Side-chain replacements in a minibinder against a Phenylobacterium response regulator

The binder covers a largely nonpolar helical face and the neighbouring loops of a response regulator from Phenylobacterium sp., with charged residues around the rim. The target sequence may represent a single domain of that protein. All structures and effects on binding described here come from computational prediction, not from laboratory measurement.

Target sequence: MPASATPSSAAPAPASPTVVLVDDDVALLQALRFALEIDGFRVVTCETGEQLVEIPLPAEACLVIDFRLSGLDGLAALDDLRRRGVTLPAILITSYASPALHARARCAQAVVLEKPLLGDVLTTCIREVLAPG

Starting binder, 90 residues: NKRDNLTREELQRGSERLWAEMMEIAKRLVAEFRADGPSDAEILELAKQLLAAAREAQAQFVREGDYEEALEAFKRAARRALERERRKLQ

Predicted structure:
């Protein structure tokens, strides 16, 4: 029963939040990783949807997935994870979010962000989906 | 204004390309600064200033559509940030 006790004031300093970042554009992937690390995140990277579904995932993380991947697309990879019981919050990044894409993302329980990702919009969204409540 | 000559797709692709190029430059400047012997906190401070400069330059590109001007604006701000942080080491 995880919620029955008062919060402990002696909790250790929180570990850096983890982002699992998936994009087959390696230059962009590494550029996004660098920026997220500056913003205080621990970053795990995948270049394919196949890698995402094969790696051991952290218990606490935000998935940040580009929709257009070579091979298994980003929502197909997320659907596979959901079928296996993965409940990590997920952000889907796309160039254009059609109504059909929004419907698929909603079914996969993913927040949609449209490119270009300006300012701190990605960091803000990651913090929002990781926040309690 | 060069923005008017770009499609939405060209703007998105240009923004991504600009970001990747600025982050490669930022990585090199951080590596140069690391060789000067700063603490981890001092390295992080430079990196934060470079990220802020990159975000401003990307916004400039999206507003104006001029890739080279945005990249040059970033380079100027990045060099000023590096020089400022190097002076603090002395």
């Amino acid at each position: 029963m995880p919620a029955s006790a008062t919060p402990s004031s002696a909790a250790p300093a929180p570990a850096s939040p983890t982002v699992v970042l998936v994009d087959d554009d390696v230059a962009l992937l590494q550029a996004l990783r660098f920026a997220l690390e500056i913003d205080g995140f621990r970053v795990v990277t995948c270049e394919t949807g196949e890698q995402l579904v094969e790696i051991p995932l952290p218990a606490e993380a935000c998935l940040v997935i580009d929709f257009r991947l070579s091979g298994l697309d980003g929502l197909a990879a997320l659907d596979d994870l959901r079928r296996r019981g993965v409940t990590l919050p997920a952000i889907l990044i796309t160039s254009y979010a059609s109504p059909a894409l929004h419907a698929r993302a909603r079914c996969a329980q993913a927040v949609v962000l449209e490119k270009p990702l300006l300012g701190d919009v990605l960091t803000t969204c990651i913090r929002e989906v990781l926040a309690p409540g | 204004n060069k923005r008017d000559n770009l499609t939405r797709e060209e703007l998105q692709r240009g923004s991504e390309r600009l970001w990747a190029e600025m982050m490669e430059i930022a990585k090199r400047l951080v590596a140069e600064f690391r060789a000067d012997g700063p603490s981890d906190a001092e390295i992080l401070e430079l990196a934060k200033q470079l990220l802020a400069a990159a975000r401003e330059a990307q916004a400039q590109f999206v507003r104006e559509g001029d890739y080279e001007e945005a990249l040059e604006a970033f380079k100027r701000a990045a060099r000023r940030a590096l020089e400022r942080e190097r002076r603090k080491l002395q």

The binder meets this surface with two helices. Its first runs past target Leu28, Ala31, Phe34 and Lys115, and its second past target Ile38, Asp39 and Leu118. Each design modifies the running best, initially the starting binder, and is compared with it. All replacements are in the binder.

Design 1. For p.Glu16Gly with p.Arg55Glu, the bottom line is much poorer predicted binding. In the starting binder, Glu16 of the first helix forms a salt bridge with target Lys115. Arg55 of the second forms one with target Asp39 and hydrogen-bonds to the Gly119 backbone. The variant has no reliable placement on the target. Glycine can weaken a helix, and glutamate would face an acidic patch, but the two effects cannot be separated.

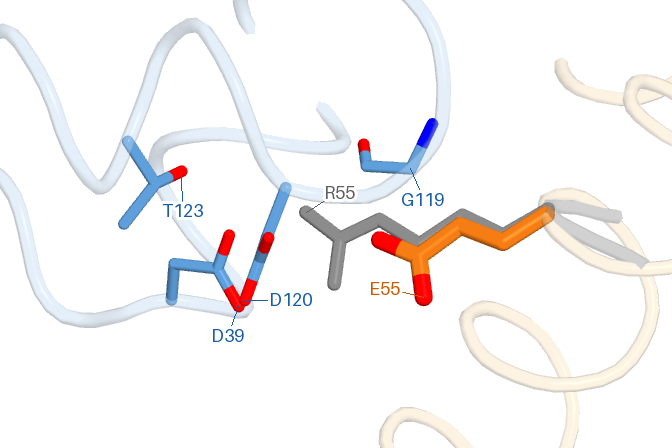
Close-up of p.Arg55Glu, overlaid on the earlier pose near target Asp39, Gly119 and Asp120, with the old side chain gray, the new one orange and target residues blue. These views use one predicted model apiece and draw its polar contacts as dashes; only those that persist from model to model count as bonds in the text.

Design 2. If p.Glu16Gln and p.Trp19Lys are made in the first helix, the binder is expected to bind much worse. Again, no dependable pose emerges. Glutamine gives up the charge that pairs with target Lys115, while lysine puts a charge where Trp19 covers target Ala31 and Ala35. Burying a charge against these nonpolar residues is plausibly costly, although neither replacement is tested alone.

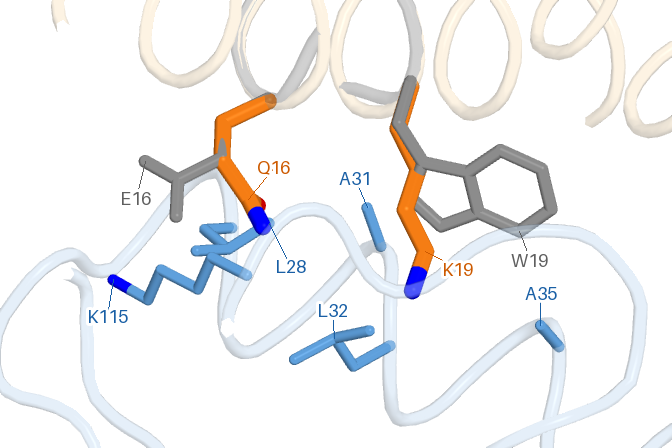
Close-up of p.Trp19Lys and p.Glu16Gln, overlaid on the earlier pose near target Leu28, Ala31, Ala35 and Lys115.

Design 3. The sequence containing p.Ala47Ile is predicted to bind far more loosely. Ala47, in the binder's second helix, rests against target Ile38. Isoleucine instead contacts target Ala31, Phe34 and Ala35, and the binder adopts a different pose. This suggests that the original arrangement has too little room for the larger, branched side chain.

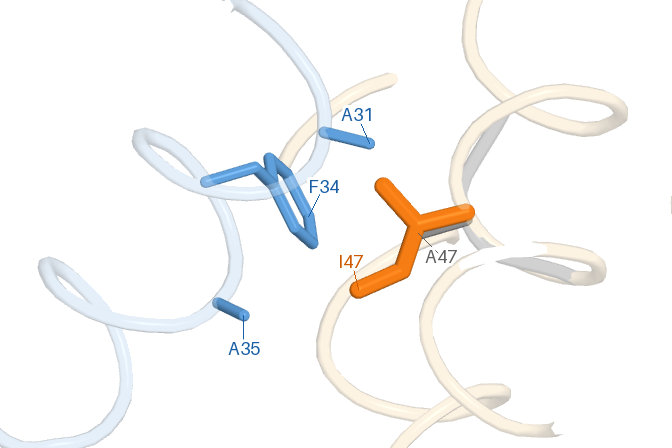
Close-up of p.Ala47Ile near target Ala31, Phe34 and Ala35, with the old binder overlaid on the new pose.

Design 4. Introducing p.Leu51Val is expected to lower binding sharply. Leu51, one turn further along the second helix, lies against target Ala35 and Ile38. Valine keeps both partners, but binder Ala20 loses contact with target Ala27. The shorter side chain, which branches close to the backbone, probably fills this space less well.

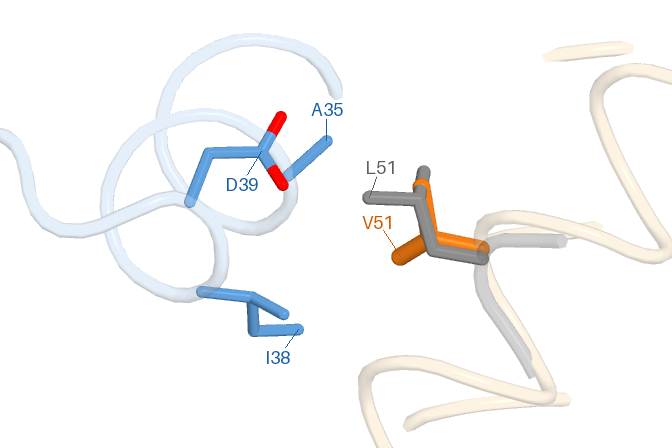
Close-up of p.Leu51Val near target Ala35, Ile38 and Asp39.

Design 5. Here p.Glu16Asp and p.Ile43Ala are examined together, and predicted binding is greatly enhanced. Asp16 keeps the salt bridge to target Lys115 and the contact with Leu28, without glutamate's close approach to the like-charged target Asp25. Position 43, in the second helix, has no steady target contact before or after. Binder Lys48 gains contact with target Ile38, and binder Val62 with target Pro116. Reduced repulsion or an altered seating of the helix could contribute, so neither replacement earns sole credit. This design becomes the running best.

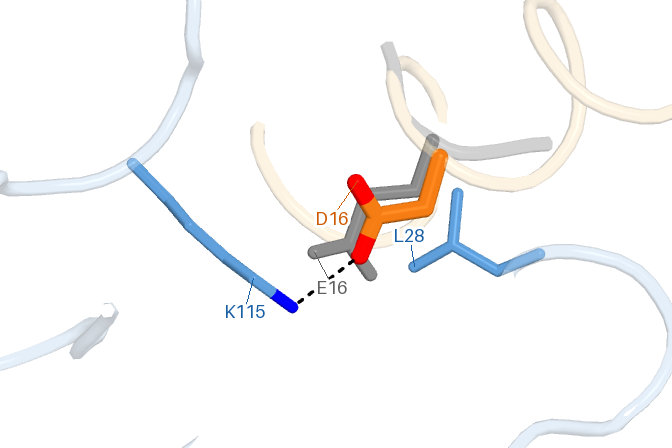
Close-up of p.Glu16Asp near target Leu28 and Lys115.

Design 6. The bottom line on p.Met23Trp is much poorer computed binding. Met23, in the first helix, lies across target Ala31 and Phe34. Tryptophan keeps these contacts and adds target Gln30, while binder Trp19 gains contact with target Leu28 and Ala35. On the second helix, however, Leu44 parts from target Ile38 and Gln58 from target Leu118. The rigid ring may be accommodated at that helix's expense.

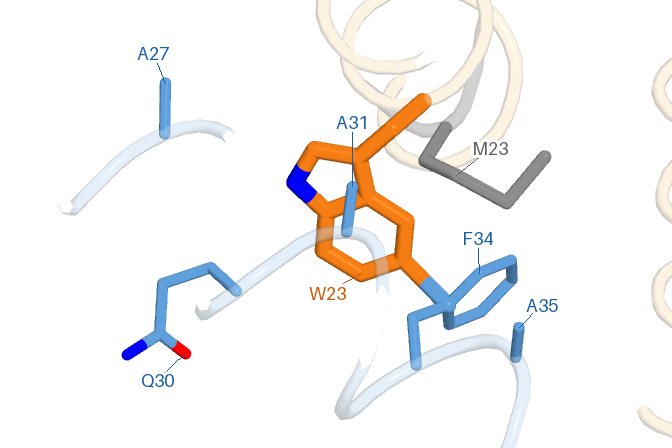
Close-up of p.Met23Trp near target Gln30, Ala31 and Phe34.

Design 7. If p.Gln58His is made, the binder is predicted to bind better. Both residues reach from the second helix to Leu118 in a target loop. A flat imidazole ring may suit the leucine better than a flexible amide, although the contacts alone do not explain the gain. Binder Asp16 now lies close to target Asp25, so the improvement comes despite that like-charge pairing. This design becomes the running best.

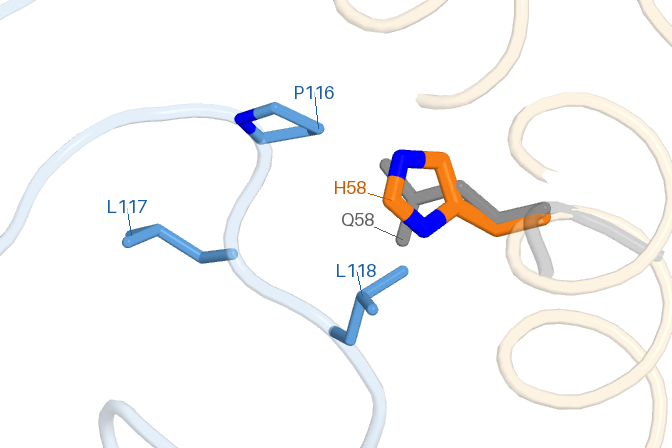
Close-up of p.Gln58His near target Pro116, Leu117 and Leu118.

Design 8. The sequence containing p.Arg8His and p.Ala20Arg, both in the first helix, binds about as tightly in the prediction. His8 trades arginine's salt bridge with target Glu114 for a hydrogen bond to the target Ser95 backbone. Arg20 keeps alanine's contact with target Ala27, reaches Leu28 and forms a salt bridge with Asp25. Binder Gln12 loses its packing against target Ser95. Gains and losses may cancel, and the running best is retained.

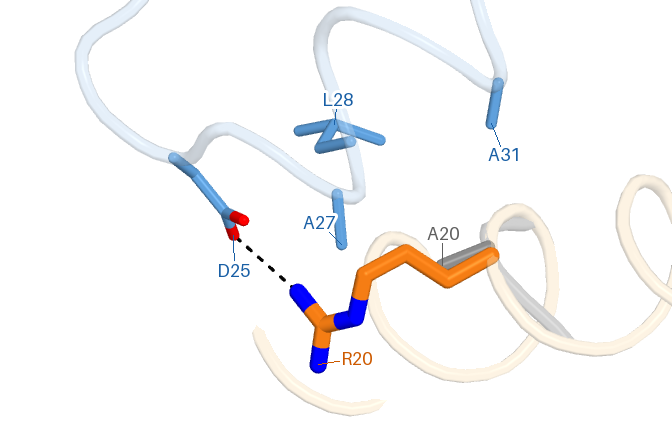
Close-up of p.Ala20Arg near target Asp25, Ala27 and Leu28.

Design 9. Introducing p.Lys48Arg is expected to leave binding essentially intact. Either residue leans from the second helix onto target Ile38. Both offer a long aliphatic stem and a positive tip, which probably makes them interchangeable here. The running best keeps lysine.

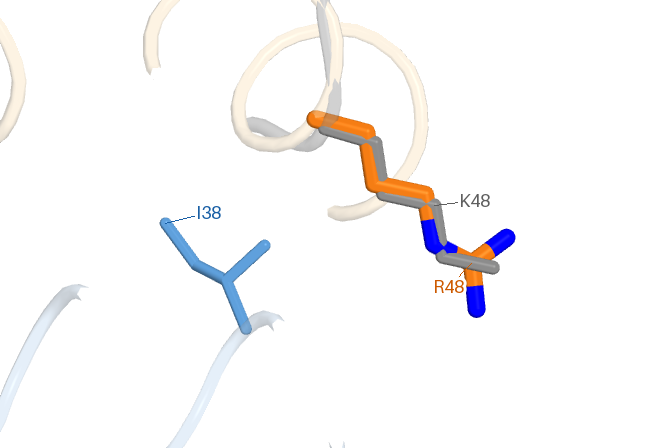
Close-up of p.Lys48Arg near target Ile38.

Design 10. Here p.Leu51Phe is examined, and predicted binding is greatly diminished. Leucine fits against target Ala35 and Ile38, whereas the phenylalanine variant cannot be positioned with confidence. Both side chains are hydrophobic, so the likely difficulty is the size and flat shape of the ring.

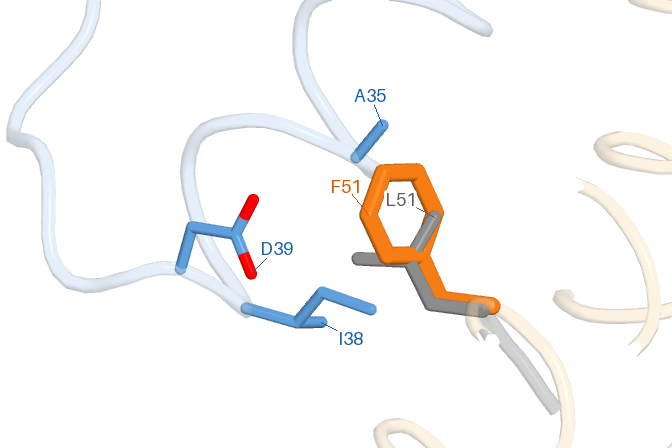
Close-up of p.Leu51Phe near target Ala35, Ile38 and Asp39.

Design 11. For p.Ala47Tyr, the bottom line is much poorer modelled binding. Tyrosine touches target Ile38, as alanine does, but the neighbouring binder Lys48 loses its contact with that residue. Together with design 3, this suggests that bulk at position 47 prevents the second helix from sitting close to the target.

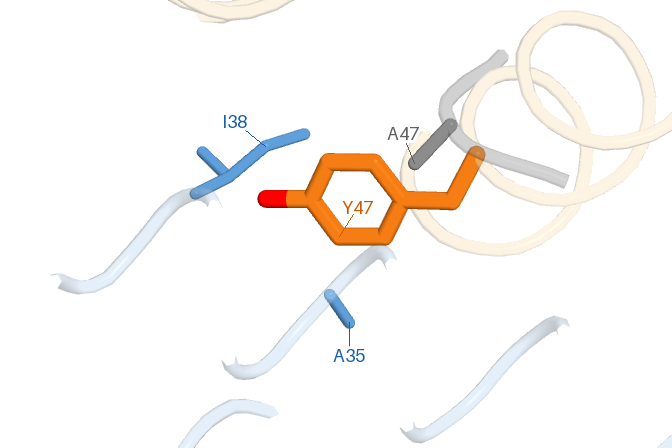
Close-up of p.Ala47Tyr near target Ala35 and Ile38, with the old binder overlaid on the new pose.

Design 12. If p.Leu51Tyr is made, the binder is expected to bind far worse. Tyrosine retains leucine's contacts with target Ala35 and Ile38, and also touches and hydrogen-bonds to target Asp39. Binder Arg55, however, loses its hydrogen bond to the target Gly119 backbone. The added polar contact apparently cannot compensate for a ring that fits poorly and disturbs a neighbour.

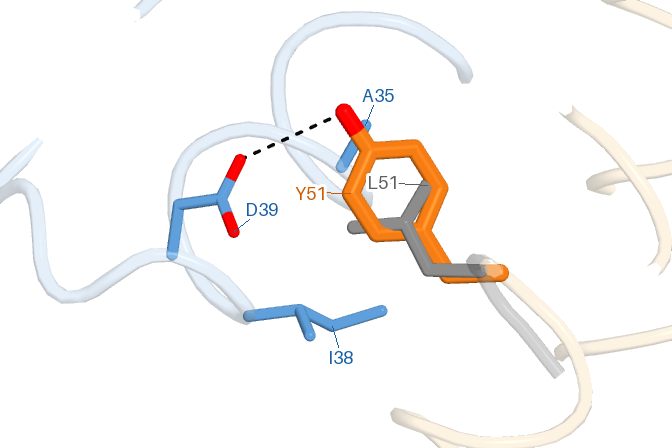
Close-up of p.Leu51Tyr near target Ala35, Ile38 and Asp39.

Design 13. The sequence containing p.Ala20Gly and p.Lys48Glu is predicted to bind much more loosely. No trustworthy pose is obtained. Glycine removes the methyl group that touches target Ala27 and may loosen the first helix. Glutamate reverses the charge of a side chain lying on target Ile38, next to the acidic Asp39. Either change, or both, could be responsible.

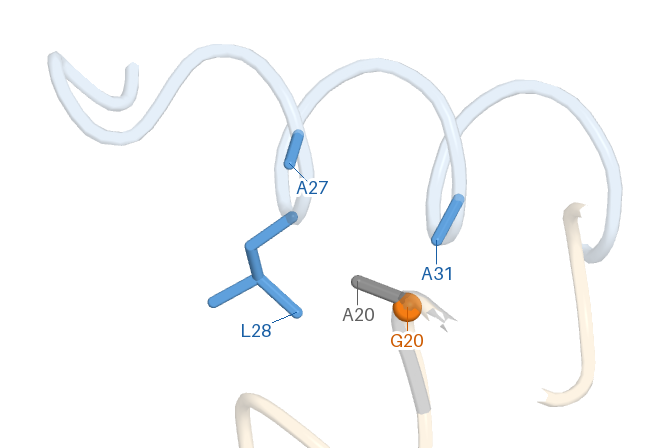
Close-up of p.Ala20Gly, overlaid on the earlier pose near target Ala27, Leu28 and Ala31.

Design 14. Introducing p.Asp16Met leaves computed binding about the same. Methionine keeps the contact with target Leu28 but loses both the salt bridge to target Lys115 and the unfavourable proximity to target Asp25. These effects may offset one another. A negative charge at position 16 therefore appears dispensable, so its loss alone is unlikely to explain designs 1 and 2. The running best keeps aspartate.

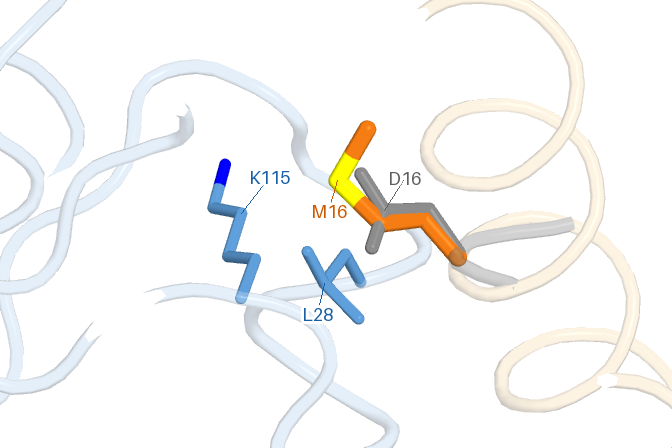
Close-up of p.Asp16Met near target Leu28 and Lys115.

Design 15. Here p.Trp19Phe is examined, and predicted binding is enhanced. In the running best, Trp19 of the first helix only grazes target Leu28 and Ala31. Phenylalanine settles against target Ala31 and Ala35, although binder Gln12 loses its packing against target Ser95. The smaller ring seems to fit the shallow surface formed by the two alanines more closely. This design becomes the running best.

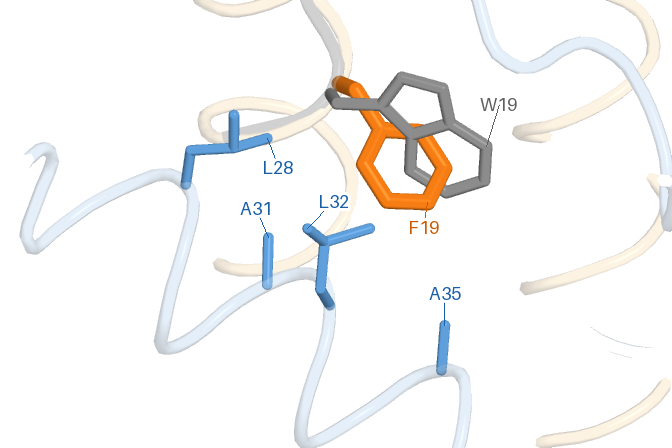
Close-up of p.Trp19Phe near target Leu28, Ala31 and Ala35.

Design 16. The bottom line on p.Leu51Ala is much poorer predicted binding. The placement of the binder becomes uncertain. A methyl group probably leaves a gap where leucine meets target Ala35 and Ile38. With both smaller and larger side chains faring badly, this position appears to depend on a close match of shape.

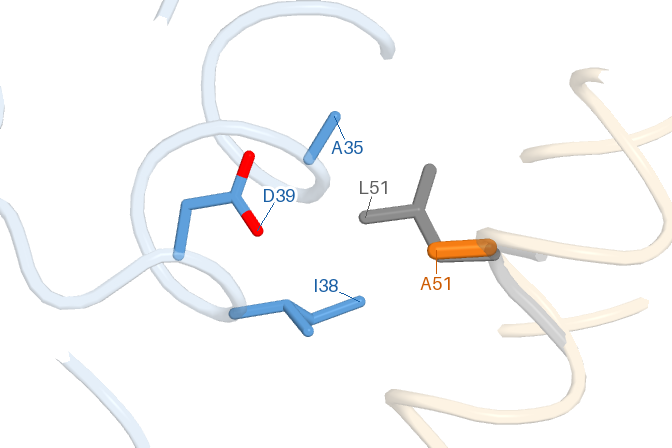
Close-up of p.Leu51Ala, overlaid on the earlier pose near target Ala35, Ile38 and Asp39.

Design 17. If p.Ala47Val is made, the binder is expected to bind worse. Valine preserves alanine's contact with target Ile38, but binder Leu44 and Lys48 both lose theirs. Binder Arg8 gains a contact with target Tyr96. The penalty is milder than with isoleucine or tyrosine, consistent with a smaller obstruction in the same tight space.

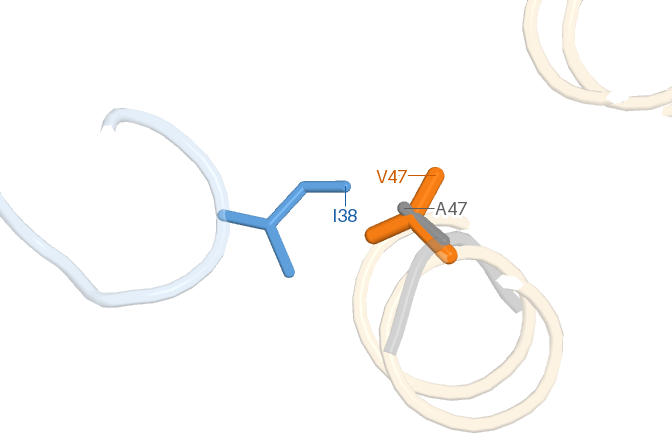
Close-up of p.Ala47Val near target Ile38.

The best design overall is design 15, which carries p.Glu16Asp, p.Trp19Phe, p.Ile43Ala and p.Gln58His. It is predicted to bind far better than the starting binder, and its interface is modelled with confidence.

Final sequence: NKRDNLTREELQRGSDRLFAEMMEIAKRLVAEFRADGPSDAEALELAKQLLAAAREAHAQFVREGDYEEALEAFKRAARRALERERRKLQ

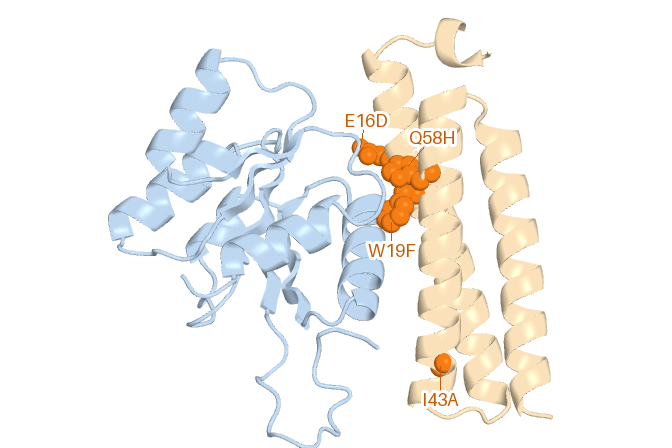
The whole final complex, with the target pale blue, the binder pale orange and side chains that differ from the start shown as orange spheres.

For this target, the predictions favor closely fitted nonpolar side chains over the helical face formed by Ala31, Phe34, Ala35 and Ile38. On the binder, this means leucine at 51, alanine at 47, and phenylalanine and methionine at 19 and 23, each preferred to tryptophan. Binder Leu44 and either lysine or arginine at 48 complete the packing around target Ile38. Against the target loop containing Pro116 and Leu118, histidine is favored over glutamine at binder position 58, alongside Val62.

At the rim, the best model retains binder Arg55 against target Asp39 and Gly119, and binder Arg8 against target Glu114, although neither is varied alone. Binder position 16 accepts aspartate or methionine. The predictions argue against enlarging residue 47, making residue 51 smaller or aromatic, and placing tryptophan at 23. Glycine at 16 or 20, lysine at 19 and glutamate at 48 or 55 also warrant caution, though each appears only in a paired replacement. Added contacts offer no predicted benefit when they come at the cost of the second helix's fit.